Student: Which surface of the DUF4168 domain-containing protein does this minibinder cover?

The target: MKNIIFALFALGISLQQVQAASAEQYVQAVEKINENYQQDTRNFLKTLDPMQRGFTAAQQAGFCQILGKYANDLYQAADVNRAYLDKQYANITKKDVIAQVLSSKEMQMLKRYNVQCNLN

The starting binder: LIIIEFIIYFAKQWLDEKKDPDSPFVKIIKRLIKKLEKSGGNSEDTEELIRLLIKYILKYLSKEDKE

Structure prediction before any mutation:
């Protein structure tokens, strides 16, 4: 393709084909979202005193915000790419994604520290 | 509950995702986790073990971030 703008008139189908052929791009988006979550979590862990008992209110809010961003990013990627979702997930809602994140081992551990996240 | 248990959970997840299990950092981190799990966090040297674990986790993660 010599010029993207020039090709857009001839390749209106190509933009749709790139989206239609984007099952791999959906997988890559999810992988990037997981990498971002891991990086955010690593940065959060760097701020903690490992000998501390329990979390402060600010620390609880900080990690809940990381989980909320993760759930939101996962939902947005799924919503944009519904055509590539397994049929059982074709009608997935943000609440469904939030419920999955809240069922994680991370939340089970946070509950042991008396932390609960309100993710919307 | 001490925050280290939360940190160990993530360290284990990240170690399982690594493609270089022979890295000196990975070996040291696994050995420290095993010592802490065996002691249950109740030994007199728990604080020192925890600080060493955090040092190596952070050093290993910094290497990954700097690629």
């Amino acid at each position: 393709m010599k010029n993207i703008i020039f090709a857009l008139f001839a390749l209106g189908i190509s933009l749709q084909q790139v989206q239609a052929a984007s099952a791999e791009q959906y997988v890559q988006a999810v992988e990037k979202i997981n990498e971002n979550y891991q990086q955010d979590t690593r940065n959060f862990l760097k701020t903690l005193d490992p000998m501390q008992r329990g979390f402060t209110a600010a620390q609880q809010a900080g990690f809940c915000q990381i989980l909320g961003k993760y759930a939101n990013d996962l939902y947005q990627a799924a919503d944009v790419n519904r055509a590539y979702l397994d049929k059982q997930y074709a009608n997935i809602t943000k609440k469904d994604v939030i419920a999955q994140v809240l069922s994680s081992k991370e939340m089970q551990m946070l509950k042991r520290y008396n932390v609960q996240c309100n993710l919307n | 509950l001490i925050i280290i248990e939360f940190i160990i959970y993530f360290a284990k997840q990240w170690l399982d995702e690594k493609k270089d299990p022979d890295s000196p950092f990975v070996k040291i981190i696994k050995r420290l986790i095993k010592k802490l799990e065996k002691s249950g966090g109740n030994s007199e040297d728990t604080e020192e073990l925890i600080r060493l674990l955090i040092k190596y986790i952070l050093k290993y993660l910094s290497k990954e971030d700097k690629e």

Tutor: It covers target helices around Arg42, Leu45 and Tyr113, plus the loop from Leu48 to Phe55, using its N-terminus and its first and third helices. All structures and binding effects here are computed, so they may be mistaken.

Student: What happens with Leu58 to Phe and Ser62 to Asp?

Tutor: Predicted affinity rises, making this the best design so far. In the third helix, Phe58 keeps target Lys46 and also reaches Leu45. Asp62 only grazes target Arg42 and Lys46, though its charge suits them.

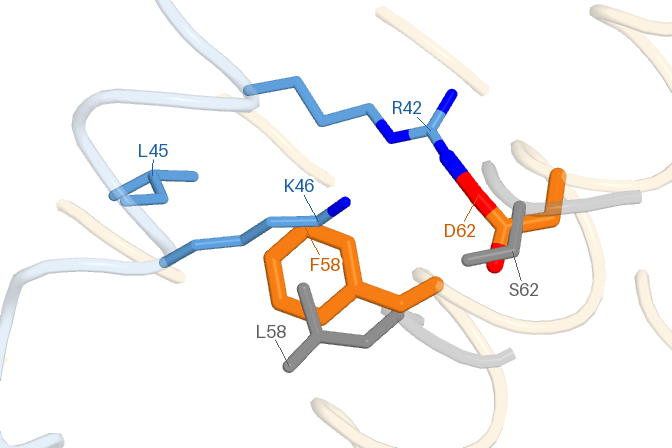
Leu58 to Phe and Ser62 to Asp near target Arg42, Leu45 and Lys46, with old side chains gray, new ones orange and target residues blue. Each close-up shows one of several predicted models, with close polar atoms joined by dashes; the discussion ignores those that don't recur across predictions.

Student: And Ile7 to Leu with Tyr9 to Phe?

Tutor: That ranks far worse, with no reliable pose. In the first helix, Ile7 lay against target Pro50, and Tyr9 hydrogen-bonded to target Glu106, which phenylalanine's side chain cannot do. Either mutation could be responsible.

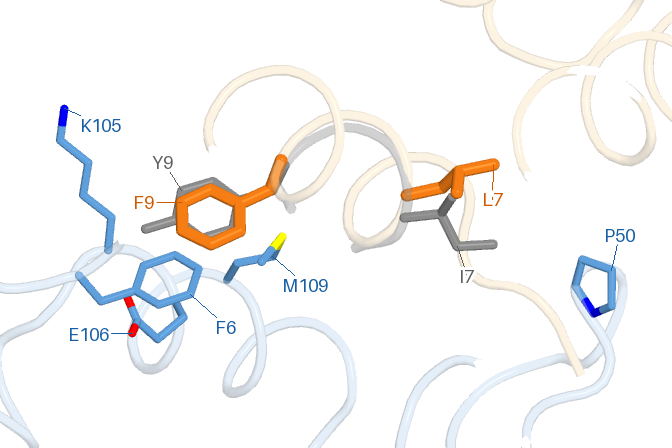
Ile7 to Leu and Tyr9 to Phe, overlaid on the earlier pose near target Pro50 and Glu106.

Student: What about Ile3 to Leu and Leu61 to Lys?

Tutor: A large predicted loss, again without a dependable pose. Ile3 nestled in the target loop, while Leu61 touched target Arg42, which might repel a lysine.

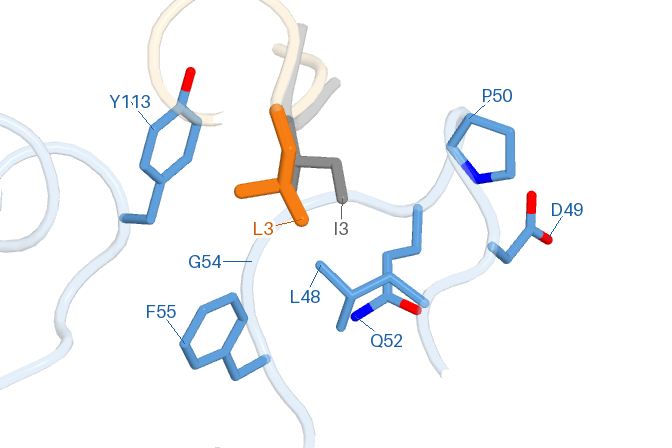
Ile3 to Leu beside target Leu48, Pro50 and Phe55.

Student: Suppose Ile3 to Leu comes with Glu64 to Met?

Tutor: This is predicted to improve binding, and both are kept. Leu3 retains the loop contacts, adding target Tyr113 and a backbone hydrogen bond to Pro50. Met64 just brushes target Arg42. Since Leu3 is tolerated, Lys61 probably caused the previous loss.

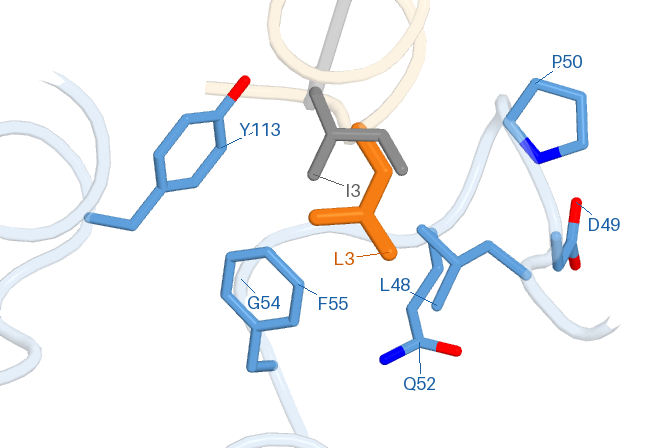
Ile3 to Leu among target Pro50, Phe55 and Tyr113.

Student: How do Leu1 to Pro and Ile2 to Tyr fare?

Tutor: They are expected to help, and carry forward. At the N-terminus, Pro1 preserves the backbone hydrogen bond to target Gly54, and Tyr2 still meets target Met51 and Arg53. These familiar contacts hardly explain the gain, though proline may stiffen the terminus.

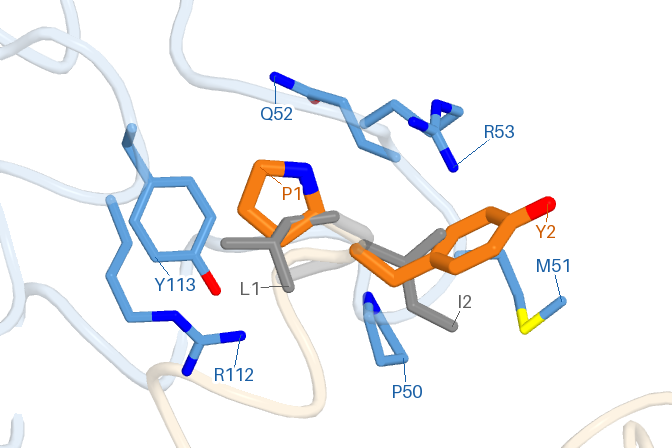
Leu1 to Pro and Ile2 to Tyr near target Met51, Arg53 and Tyr113.

Student: Glu17 to Ser with Leu61 to Asp?

Tutor: Predicted affinity falls. Asp61 forms a salt bridge with target Arg42, but Ser17 loses glutamate's hydrogen bond to target Asn3, and binder Trp14 leaves target Thr41 and Arg42. A new charge pair guarantees nothing.

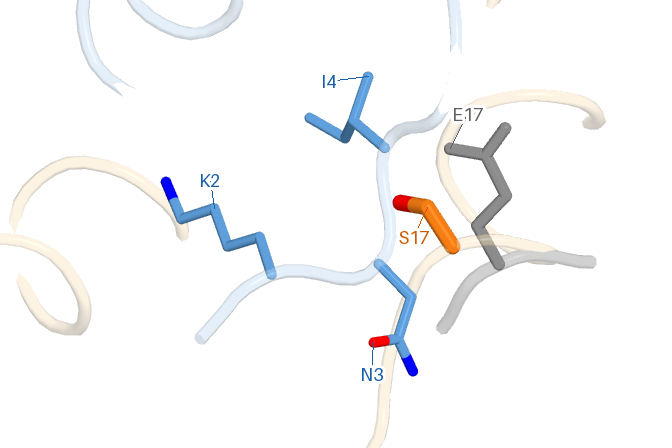
Glu17 to Ser near target Lys2, Asn3 and Ile4.

Student: And Pro1 to Gln with Ile54 to Leu?

Tutor: The pair ranks worse. Gln1 hydrogen-bonds to the backbone of target Arg112, and Leu54 still touches target Pro50. However, binder Leu3 and Ile4 lose their backbone bonds to the target loop, which may cost more.

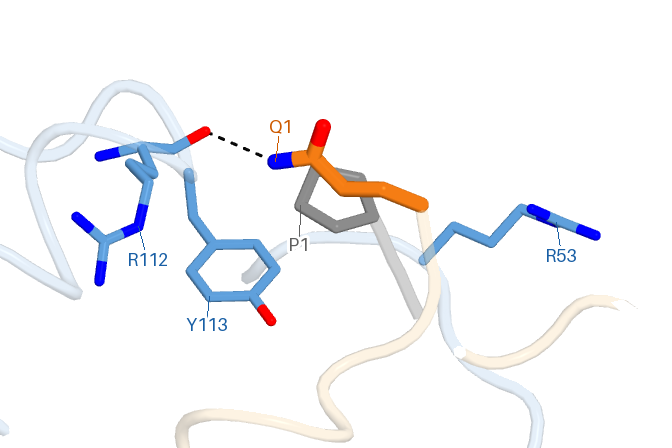
Pro1 to Gln beside target Arg53, Arg112 and Tyr113.

Student: What about Ile7 to Leu with Phe58 to Lys?

Tutor: It is predicted to impair binding severely. Leu7 shifts from target Leu48 and Pro50 to Leu45. Lys58 gives up the ring's contact with Leu45 and sits near the like-charged target Lys46. Leu7 now features in two large losses, though never alone.

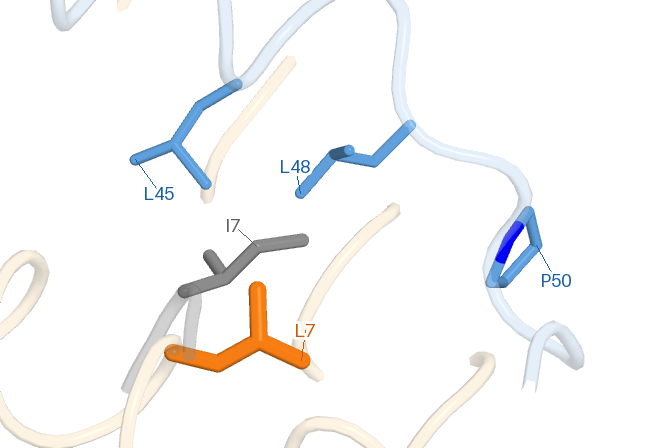
Ile7 to Leu near target Leu45, Leu48 and Pro50.

Student: How about Pro1 to Val and Leu3 to Tyr?

Tutor: Predicted affinity drops steeply, and no trustworthy pose emerges. Leu3 fitted among target Leu48, Phe55 and Tyr113, where a bulky ring bearing a hydroxyl may not suit, but Val1 could share the blame.

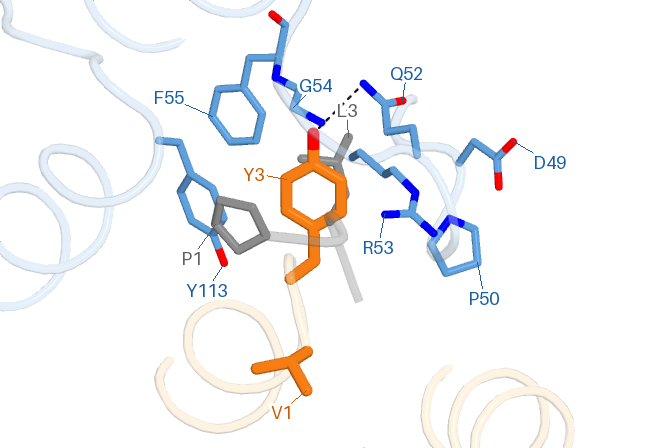
Pro1 to Val and Leu3 to Tyr near target Gly54, Phe55 and Tyr113.

Student: Ile4 to Tyr and Phe58 to Trp?

Tutor: A predicted gain, so this becomes the best design so far. Tyr4 holds target Pro50 as isoleucine did. The broader Trp58 adds target Arg42 to Leu45 and Lys46, plausibly covering the greasy stems of those charged side chains.

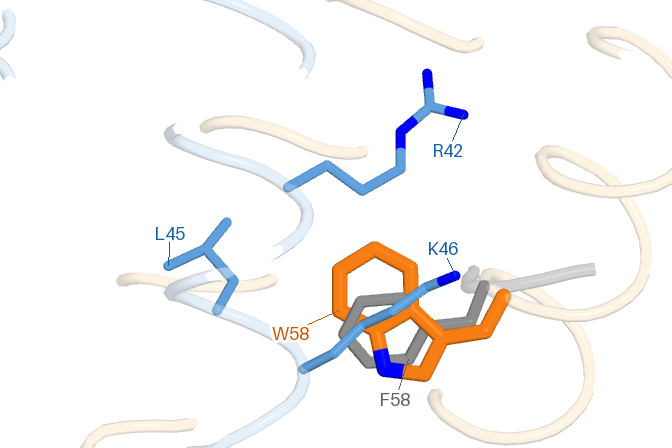
Phe58 to Trp beside target Arg42, Leu45 and Lys46.

Student: What do Pro1 to Trp and Ile50 to Met do?

Tutor: They are expected to hurt badly. Met50 keeps contact with target Met51, but Trp1 trades target Arg112 for Gly54 and Phe55. Binder Tyr2 and Phe6 lose backbone hydrogen bonds to target Tyr113, suggesting that the large ring disturbs this corner.

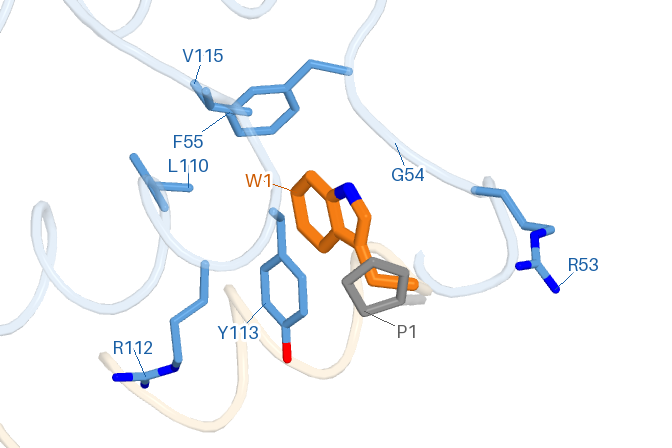
Pro1 to Trp near target Phe55, Arg112 and Tyr113.

Student: And Leu3 to Phe with Glu5 to Lys?

Tutor: This design ranks worse. Phe3 keeps leucine's contacts and adds target Pro50, while Lys5 forfeits the salt bridge to target Arg112. The charge reversal is a plausible, unproven cause.

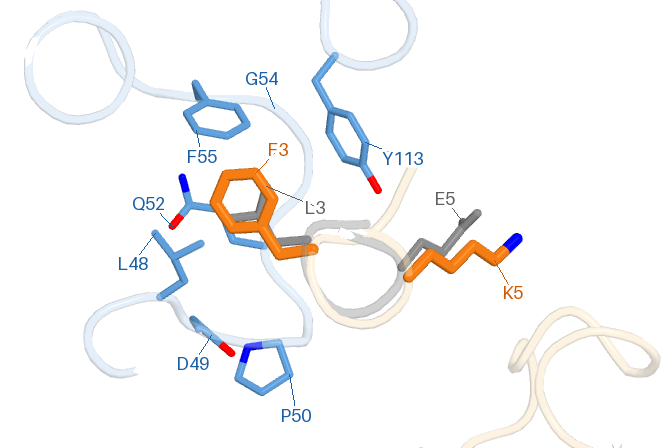
Leu3 to Phe and Glu5 to Lys, with target Pro50, Phe55 and Tyr113.

Student: Glu17 to Leu and Ile54 to Ser?

Tutor: The result is a predicted loss. Glu17 was only skimming the target, and Leu17 makes no lasting contact. Small, polar Ser54 nearly lets go of target Pro50, perhaps leaving its nonpolar ring less covered.

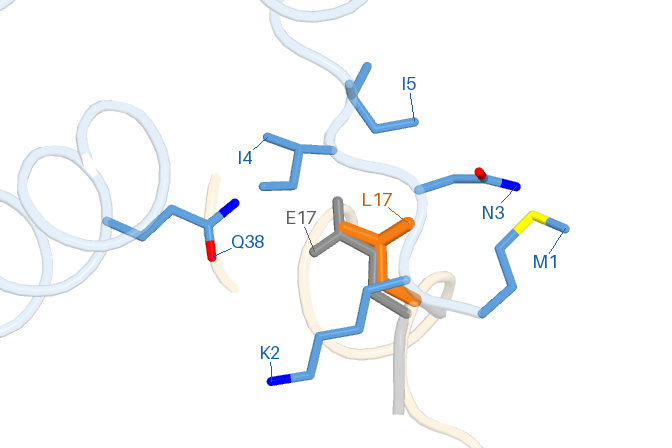
Glu17 to Leu near target Met1, Lys2 and Gln38.

Student: What about Trp14 to Gln and Trp58 to Phe?

Tutor: Predicted affinity rises, and both stay. Trp14 lay across target Thr41, Arg42 and Leu45; Gln14 instead hydrogen-bonds to Arg42 and the backbone of Gln38, which seems to suit this polar edge. Phe58 touches the same three residues as tryptophan did.

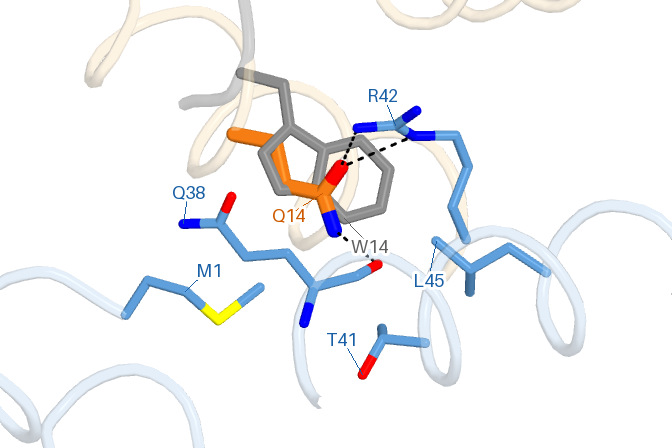
Trp14 to Gln beside target Gln38, Thr41 and Arg42.

Student: Tyr9 to Arg with Phe10 to Tyr?

Tutor: That is expected to hurt. Arg9 loses target Glu106 and approaches the like-charged Arg112. Tyr10 moves from a patch including target Phe63, Met107 and Met109 to Thr41 and Leu45, perhaps because its hydroxyl resists burial. Binder Gln14 also loses its hydrogen bonds.

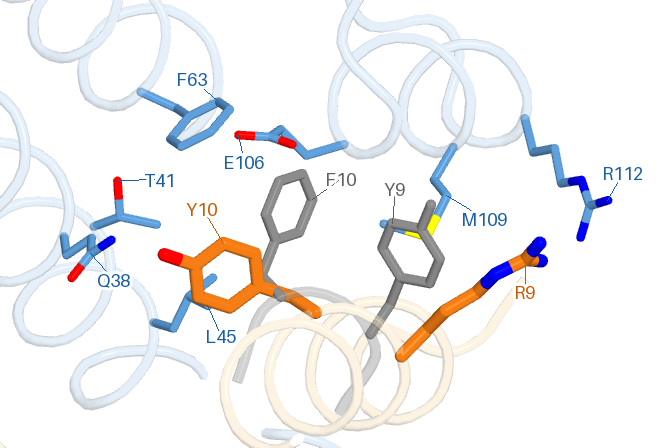
Tyr9 to Arg and Phe10 to Tyr near target Phe63, Glu106 and Arg112.

Student: And Gln13 to Leu, Arg31 to Ser and Glu47 to Gln?

Tutor: Together they rank better and are retained. Leu13 gains contact with target Glu106, presumably along its nonpolar stem. Position 31, in the second helix, stays off the interface, and Gln47 releases target Met51. The contacts leave unclear which mutation matters.

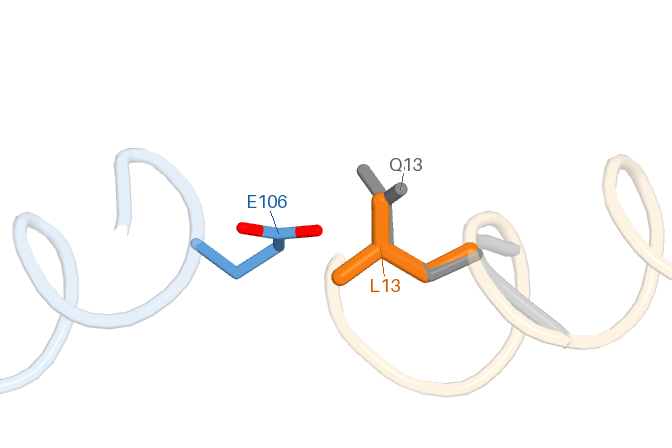
Gln13 to Leu beside target Glu106.

Student: What about Ala11 to Gly and Leu61 to Ala?

Tutor: They are predicted to impair binding. Ala61 keeps target Arg42 but no longer reaches Leu45 or Lys46. Gly11 grazes target Leu45 as alanine did, but may loosen the helix.

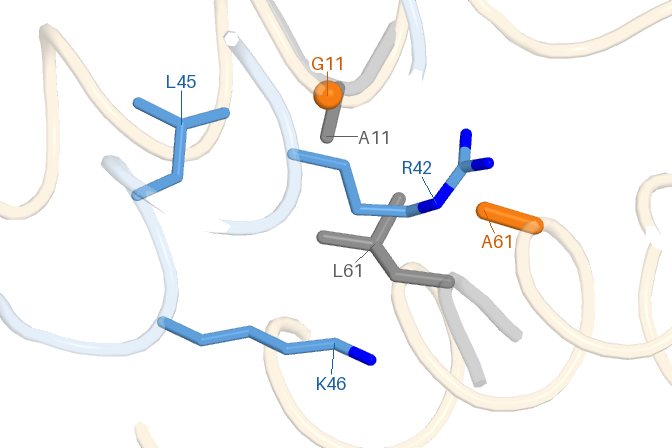
Ala11 to Gly and Leu61 to Ala near target Arg42, Leu45 and Lys46.

Student: So which design is best overall?

Tutor: The one that added Leu13, Ser31 and Gln47. It ranks far better than the start, with a confidently predicted interface.

Its sequence: PYLYEFIIYFAKLQLDEKKDPDSPFVKIIKSLIKKLEKSGGNSEDTQELIRLLIKYIFKYLDKMDKE

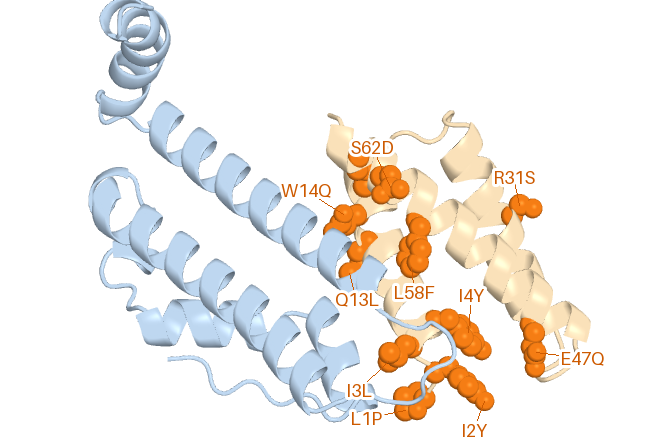
The final complex, with the target pale blue, the binder pale orange and side chains changed from the start as orange spheres.

Student: What does this target want from a binder?

Tutor: The predictions favor a nonpolar center: binder Leu3, Ile7 and Ile54 against the target loop around Pro50, and Phe6 and Phe10 against target Leu45 and Phe63. Binder Pro1 through Tyr4 anchor the N-terminus through backbone hydrogen bonds. An aromatic ring at binder position 58 and leucine at 61 cover target Leu45 and its neighbors.

At the rim, they favor polar partners: binder Gln14 and Glu17 for target Gln38, Glu5 for target Arg112, and Asp62 and Asp65 for the basic patch of target Arg42 and Lys46.

Because mutations came in groups, the warnings are tentative. On the binder, avoid positive charges at 5, 9, 58 and 61, tryptophan at 1, aromatic rings at 3, leucine at 7, and small side chains at 54 and 61.